# Point mutants of a minibinder against a DUF1569 domain-containing protein

The target is a DUF1569 domain-containing protein.

Target sequence: MQIDKLINAINNVKKDTKPKWGRMNSSQMLWHCNKFVIFYLNEKNYSPNYMTYIFGSLHLFFLRYILRWNYDKYPKNTPTFKFFNAERSSNLIFEDEQKKLIEVLEKVNDYKEKYLINTFHGKVDNWTLKEVVSGHTAFHLNQFGVY

Starting binder: MSKKEAKKELKRIMGGVALLEVFLKFLIIFYKSGKEDKELSEMFFQMHFSYAKALLEEVKKELKEAKDKDDKKTYKKGIKILKKLIKEAEKANQ

Computed backbone of the complex, before any changes:
Amino acid sequence: MQIDKLINAINNVKKDTKPKWGRMNSSQMLWHCNKFVIFYLNEKNYSPNYMTYIFGSLHLFFLRYILRWNYDKYPKNTPTFKFFNAERSSNLIFEDEQKKLIEVLEKVNDYKEKYLINTFHGKVDNWTLKEVVSGHTAFHLNQFGVY
Amino acid sequence: MSKKEAKKELKRIMGGVALLEVFLKFLIIFYKSGKEDKELSEMFFQMHFSYAKALLEEVKKELKEAKDKDDKKTYKKGIKILKKLIKEAEKANQ
Repeated sequence: MQIDKLINAINNVKKDTKPKWGRMNSSQMLWHCNKFVIFYLNEKNYSPNYMTYIFGSLHLFFLRYILRWNYDKYPKNTPTFKFFNAERSSNLIFEDEQKKLIEVLEKVNDYKEKYLINTFHGKVDNWTLKEVVSGHTAFHLNQFGVY
Repeated sequence: MSKKEAKKELKRIMGGVALLEVFLKFLIIFYKSGKEDKELSEMFFQMHFSYAKALLEEVKKELKEAKDKDDKKTYKKGIKILKKLIKEAEKANQ
């Protein structure tokens, strides 16, 4: 999945763009996507729990082999993790959130390391990082009719 | 879709059903115990609970489109497994 195409779609989101489903507004969607990428990159190098290596790797297996990275099959209206819960966000500035998401996606696109370790999926190769981030962002951009 | 491709899809989808049945049950135990990292166990529980619901809809779609009688039987079994598993997860989510 091409991150450049996602960045182009993000530039087509407008402050008043309405979602096809769910309760988020466009600013909250952009914030939510940005927070997920920051969490996934794990730049503070938080150590994964043993459950991450068991259930995170199982989730990756589902994404890779059962769902085949098809974001159309991702569950809608999944209860969100508290860190990503858009209802906890306040005073969002649309243009700032748009810029932040584009910047972090460019960082993922340019990511050079062969692997990273995060608290969600454990040890993740460079290609998987890009597929996970792309799939999550694509799901929400599709939710808003721009992808 | 060829008959060979249809059997391959069946095995892939039913493999997912089998894995969820085992692992979501373990996640329910971990989530209900309250002794593990609560936020992390809740996150994995909610994710796999959501995937069980999504996979149920996928299996229902495959059942409608399936042409082979034995494949239909297998998809029906998958639906029963997922419905039972989802009910267990709903109780745990209270």

Every structure and binding outcome here comes from computation, not experiment.

1. The starting binder is our first working design, and this mutant changes Gln46 to Leu in helix 2, where the glutamine rests against target Pro79. Predicted affinity comes out flat. The leucine keeps Pro79 and reaches target Phe81, while binder Phe44 picks up target Met51. The extra nonpolar contact apparently counts for little, and Gln46 stays.

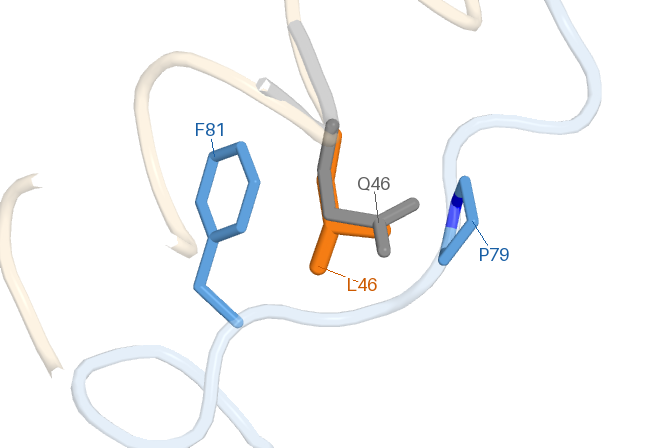
Gln46 to Leu beside target Pro79 and Phe81, with the old side chain in gray, the new one in orange and target residues in blue. In every panel, a dashed line is a polar contact in that particular model; the text goes by what most predictions agree on, which may be fewer bonds.

2. Gly16 to Phe puts a ring on helix 1, where the glycine only grazes target Phe62 and Ile66. From what the model says, the mutation likely weakens binding. The ring does pack against both residues, but binder Glu9 loses its salt bridge to target Arg68, Arg12 stops packing on that arginine, and binder Leu19 leaves target Phe61. The added bulk probably disturbs how this stretch of helix sits, so the glycine is kept.

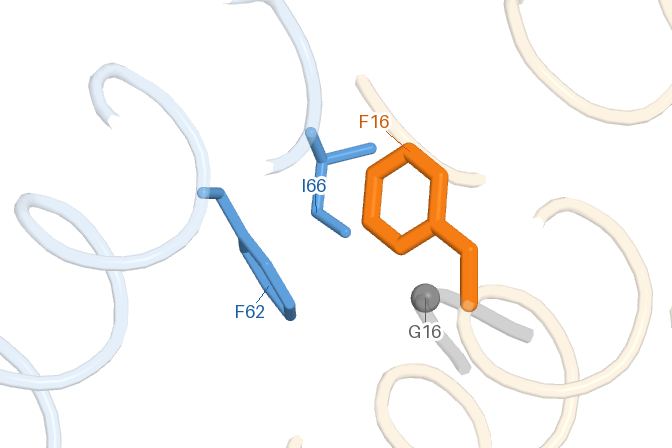
Gly16 to Phe, with target Phe62 and Ile66.

3. Glu58 to Asn removes a charge from helix 2, where the glutamate lies against target Lys73 and forms a salt bridge with it. Predicted engagement of the target is comparable to that of the working design. The asparagine still touches Lys73 and now hydrogen-bonds to it, which suggests that a neutral polar partner can stand in for the ion pair. Glu58 remains.

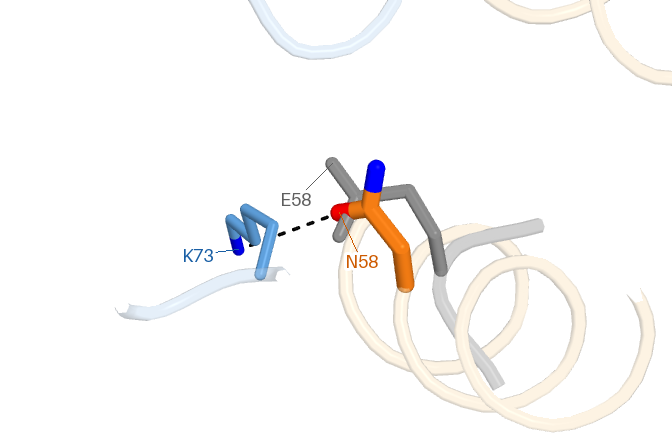
Glu58 to Asn, with target Lys73.

4. Leu27 to Ile moves the branch point of a helix 1 side chain that sits on target Phe55. For this binder, the swap is predicted to be neutral. Isoleucine holds the same ring, although binder Leu19 and His48 lose target Leu58, and binder Phe23 loses target Ile54. Either aliphatic shape seems adequate for covering Phe55, and the working design keeps its leucine.

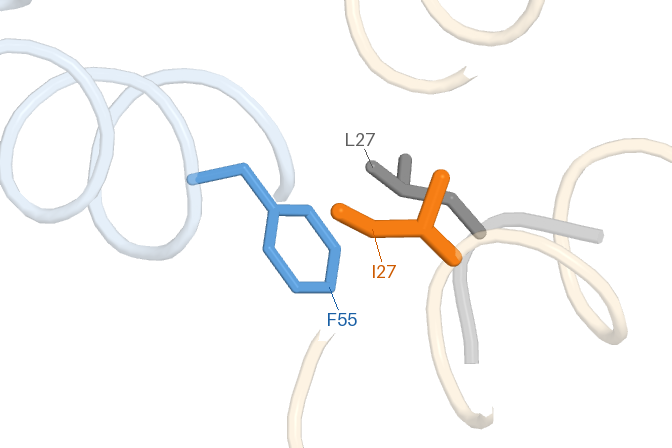
Leu27 to Ile, with target Phe55.

5. Consider Met47 to Ile in helix 2, where the methionine contacts target His59 and Phe120. Relative to the working design, computed affinity is raised. The isoleucine has the same two partners, so the contacts alone do not explain the gain. Possibly a shorter, less flexible side chain fills the space while giving up less freedom on binding. This mutant becomes the working design.

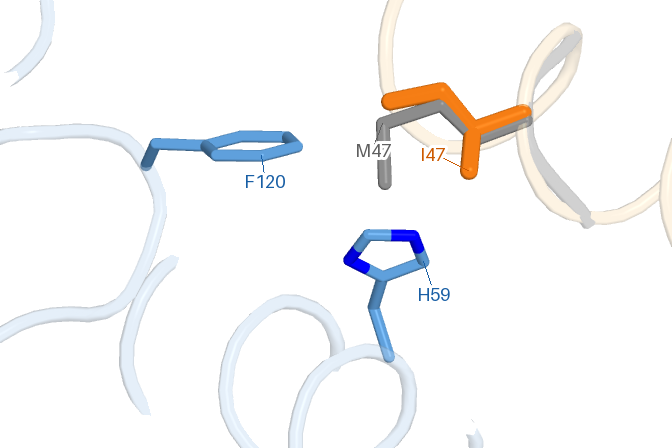
Met47 to Ile, with target His59 and Phe120.

6. Glu36 to Ala trims a binder loop residue that hydrogen-bonds to target Tyr50 and leans on both Tyr50 and Met51. Predicted affinity stays level. The alanine has no such hydrogen bond and hardly reaches either residue. That bond is probably worth little on balance, as is common where water can satisfy the same groups. The mutation is not carried forward.

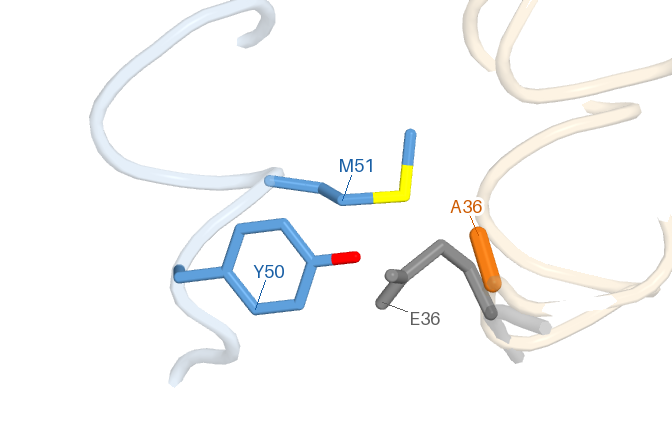
Glu36 to Ala, with target Tyr50 and Met51.

7. Ser50 to Gly removes a small helix 2 side chain lying against target Pro75 and Thr78. Going by the model, this likely has little effect on binding. The glycine is left just brushing Pro75, and binder His48 loses its packing on target Phe55. The serine's contacts therefore look dispensable, but with nothing gained it stays in place.

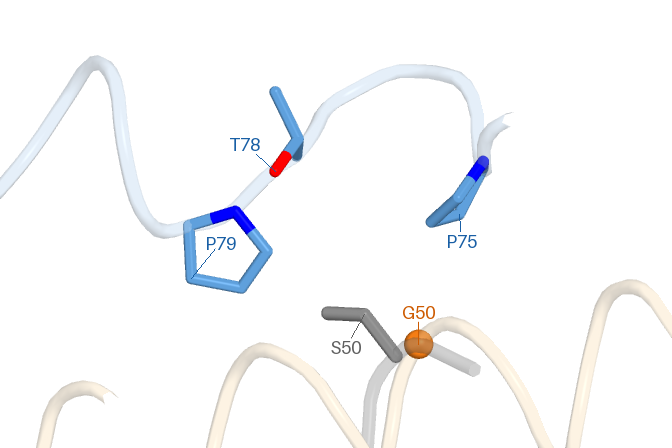
Ser50 to Gly, with target Pro75, Thr78 and Pro79.

8. Met43 to Ile alters a helix 2 residue that, in the working design, touches target Phe39 and Phe120. Modelled engagement is much as before. The isoleucine packs instead along the target loop at Pro79, Thr80 and Phe81, while binder Ser50 and Ala54 lose target Thr78 and Pro75, respectively. This looks like an exchange of one set of contacts for another of similar value, and Met43 is retained.

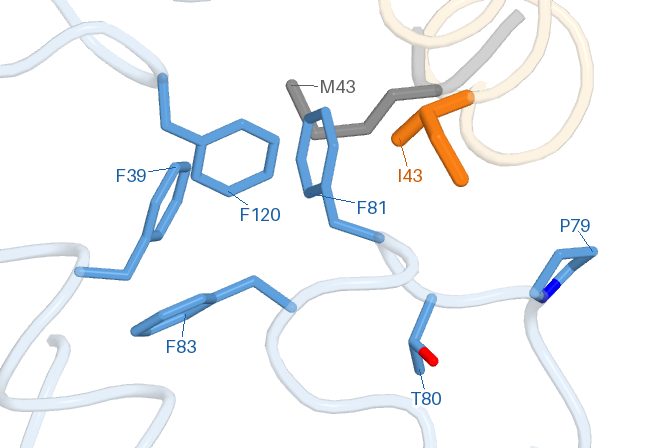
Met43 to Ile, with target Phe39, Pro79, Thr80, Phe81 and Phe120.

9. Leu40 to Phe enlarges a side chain near the start of helix 2, where the leucine rests on target Asn49. In this binder, the mutation is predicted to help binding. The ring keeps Asn49 and extends to target Met51 and Thr119, and binder His48 gains a hydrogen bond to the backbone of target Phe55. A broad aromatic face probably spans a space that leucine only partly fills. Phe40 joins Ile47 in the working design.

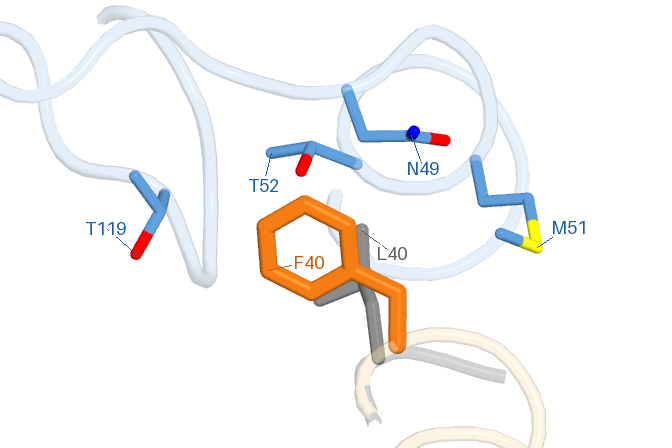
Leu40 to Phe, with target Asn49, Met51, Thr52 and Thr119.

10. Take Arg12 to Tyr in helix 1. The arginine hydrogen-bonds to the backbone of target Ile66 and packs against Ile66 and Arg68, which brings two positive charges close together. Predicted affinity is neither raised nor lowered. The tyrosine lies on target Phe61 and Tyr65 instead, and a few packing contacts lapse elsewhere. Relief of the repulsion and the new aromatic packing may roughly offset these losses and the missing hydrogen bond. Arg12 stays.

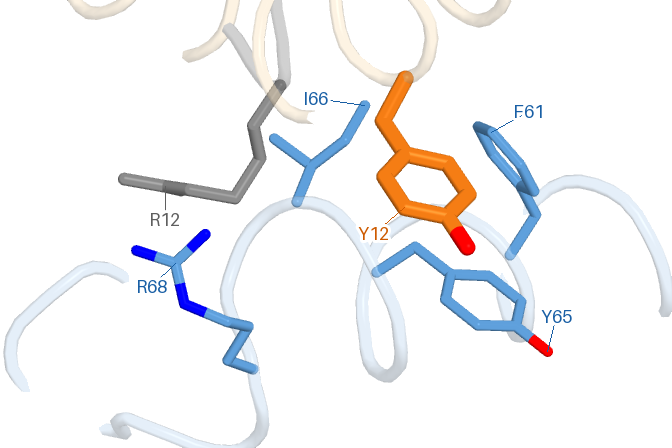
Arg12 to Tyr, with target Phe61, Tyr65, Ile66 and Arg68.

11. Phe30 to Asn replaces a helix 1 ring that covers target Met51 and Phe55 with a small amide. Predicted affinity goes down. The asparagine keeps Met51 and hydrogen-bonds to target Tyr50, but it no longer reaches Phe55, and binder His48 loses its bond to the Phe55 backbone. The new polar contact seems a poor substitute for burying that hydrophobic surface, so Phe30 is kept.

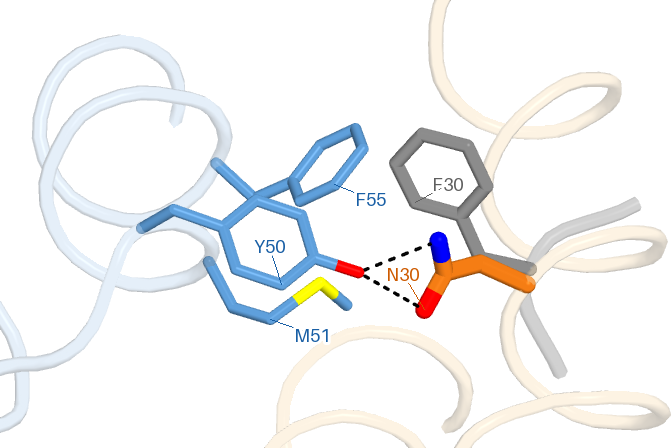
Phe30 to Asn, with target Tyr50, Met51 and Phe55.

12. Leu27 to Asn returns to the helix 1 leucine on target Phe55, this time with a polar group of similar size. The model indicates that binding is likely to be far weaker. The asparagine still touches Phe55, but the His48 bond to its backbone goes, and binder Phe40 and Phe44 lose target Asn49 and Met51, respectively. Since isoleucine is tolerated here, the likely problem is polarity: an amide pressed against a phenyl ring sheds water without finding a good hydrogen-bond partner. Leu27 remains.

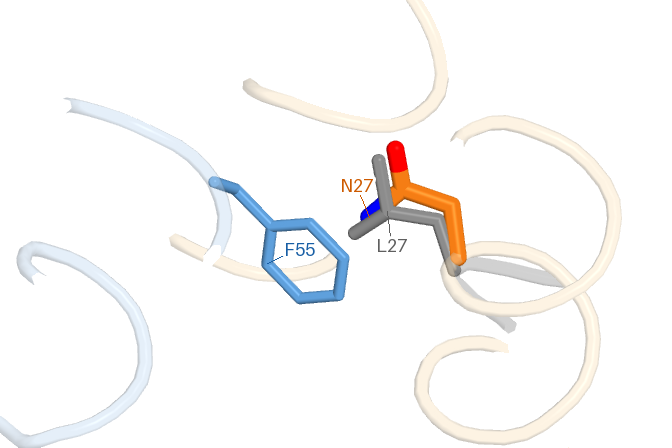
Leu27 to Asn, with target Phe55.

13. Ala54 to Gln lengthens a helix 2 side chain whose methyl group sits against target Pro75. Predicted engagement is reduced relative to the working design. The glutamine hydrogen-bonds to the backbone of target Lys73 but gives up the proline, while binder Tyr51 loses target Leu63 and binder Leu55 loses target Phe62. A small residue here probably lets the helix lie close enough for its neighbors to pack well. The alanine stays.

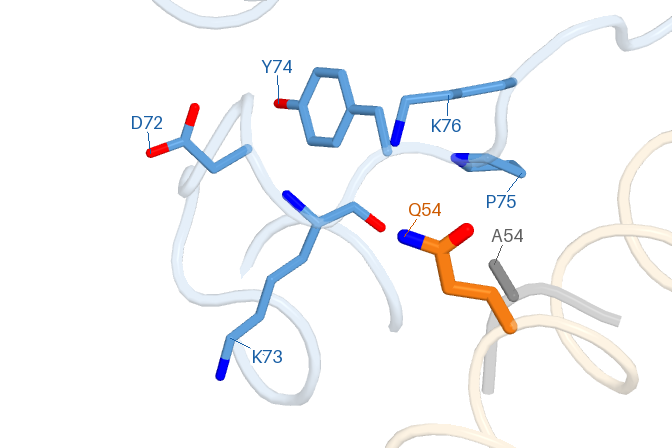
Ala54 to Gln, with the target segment from Asp72 to Lys76.

14. Phe44 to Thr shrinks a helix 2 residue nestled among target Met51, Thr52, Phe55, Gly56 and Phe120. For this binder, the mutation is expected to hinder binding severely. Of those partners the threonine retains only Phe55, and binder Leu19, Phe23 and Phe40 each lose a contact. New ones appear, including a hydrogen bond from binder Glu39 to the backbone of target Lys82, but they apparently cannot make up for vacating the ring's pocket. Phe44 is retained.

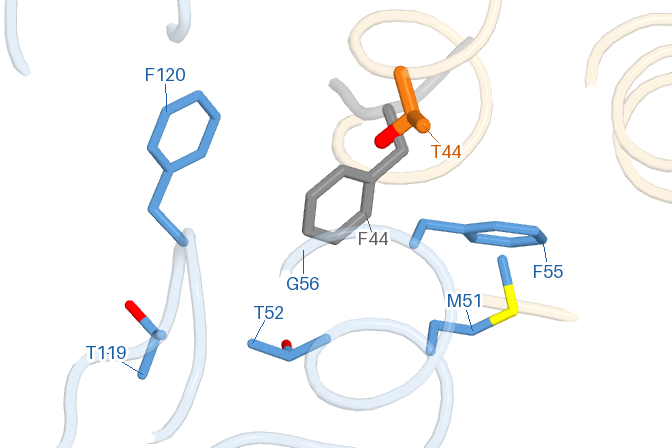
Phe44 to Thr, with target Met51, Thr52, Phe55, Gly56 and Phe120.

15. Consider Gln46 to Asn, which shortens by one methylene the helix 2 amide resting on target Pro79. Against the working design, computed affinity is essentially unchanged. The asparagine still meets Pro79, and binder Ser50 gains a hydrogen bond to target Thr78. Together with the earlier leucine mutant, this suggests a position fairly indifferent to polarity and to small changes in length. Gln46 again stays.

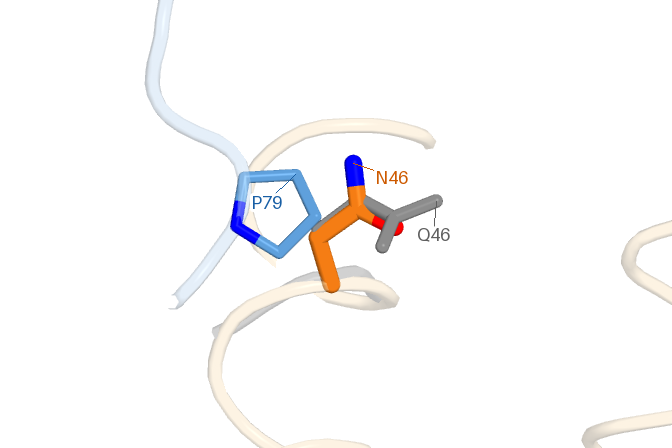
Gln46 to Asn, with target Pro79.

16. Phe23 to Ala removes a helix 1 ring that lies across target Ile54, Phe55 and Leu58. Predicted affinity goes up sharply. The alanine scarcely contacts Phe55 and Leu58, binder His48 loses target Leu58 and His59, and binder Tyr51 gains target Tyr74. These changes are mostly losses and do not explain the result. One possibility is that the ring crowds the interface, and that without it the helices settle more comfortably. Ala23 is carried forward.

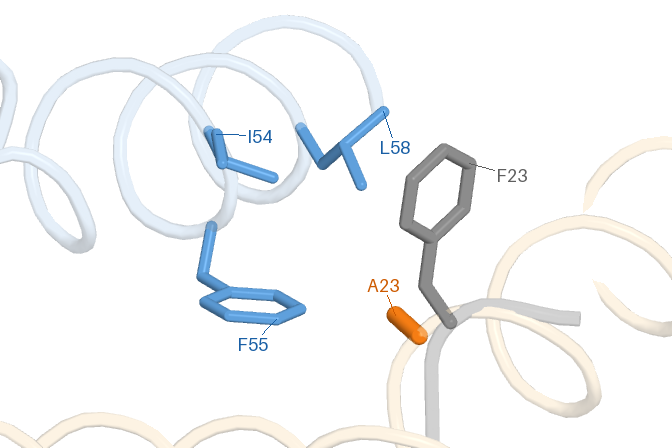
Phe23 to Ala, with target Ile54, Phe55 and Leu58.

The best design of the series combines Met47 to Ile, Leu40 to Phe and Phe23 to Ala. It is predicted to bind far better than the starting binder, and its interface is modelled with confidence.

Final binder: MSKKEAKKELKRIMGGVALLEVALKFLIIFYKSGKEDKEFSEMFFQIHFSYAKALLEEVKKELKEAKDKDDKKTYKKGIKILKKLIKEAEKANQ

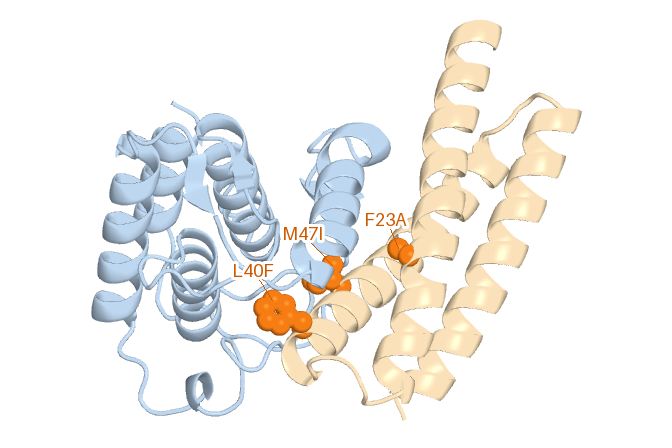
The whole final complex, with the target in pale blue, the binder in pale orange and the side chains that differ from the start as orange spheres.

What the predictions favor against this target is well-fitted hydrophobic cover over its Met51, Phe55 and Phe120. On the binder, that means aromatic rings at 44 and 30, an aliphatic side chain at 27, phenylalanine over leucine at 40 and isoleucine over methionine at 47. Binder Tyr51 also packs broadly around target His59, Leu63 and Pro75, though no mutant tests it. The polar replacements tried at 27, 30 and 44 are the ones to avoid, with the heaviest predicted costs at 27 and 44.

Other binder positions do better small: the predictions prefer glycine to phenylalanine at 16, alanine to glutamine at 54 and, most strongly, alanine to phenylalanine at 23. Positions 12, 36, 43, 46, 50 and 58 tolerate the substitutions tried, even where a hydrogen bond or salt bridge is lost. An added contact is thus no assurance of better predicted binding, and bulk seems to pay only where it fits without unsettling its neighbors.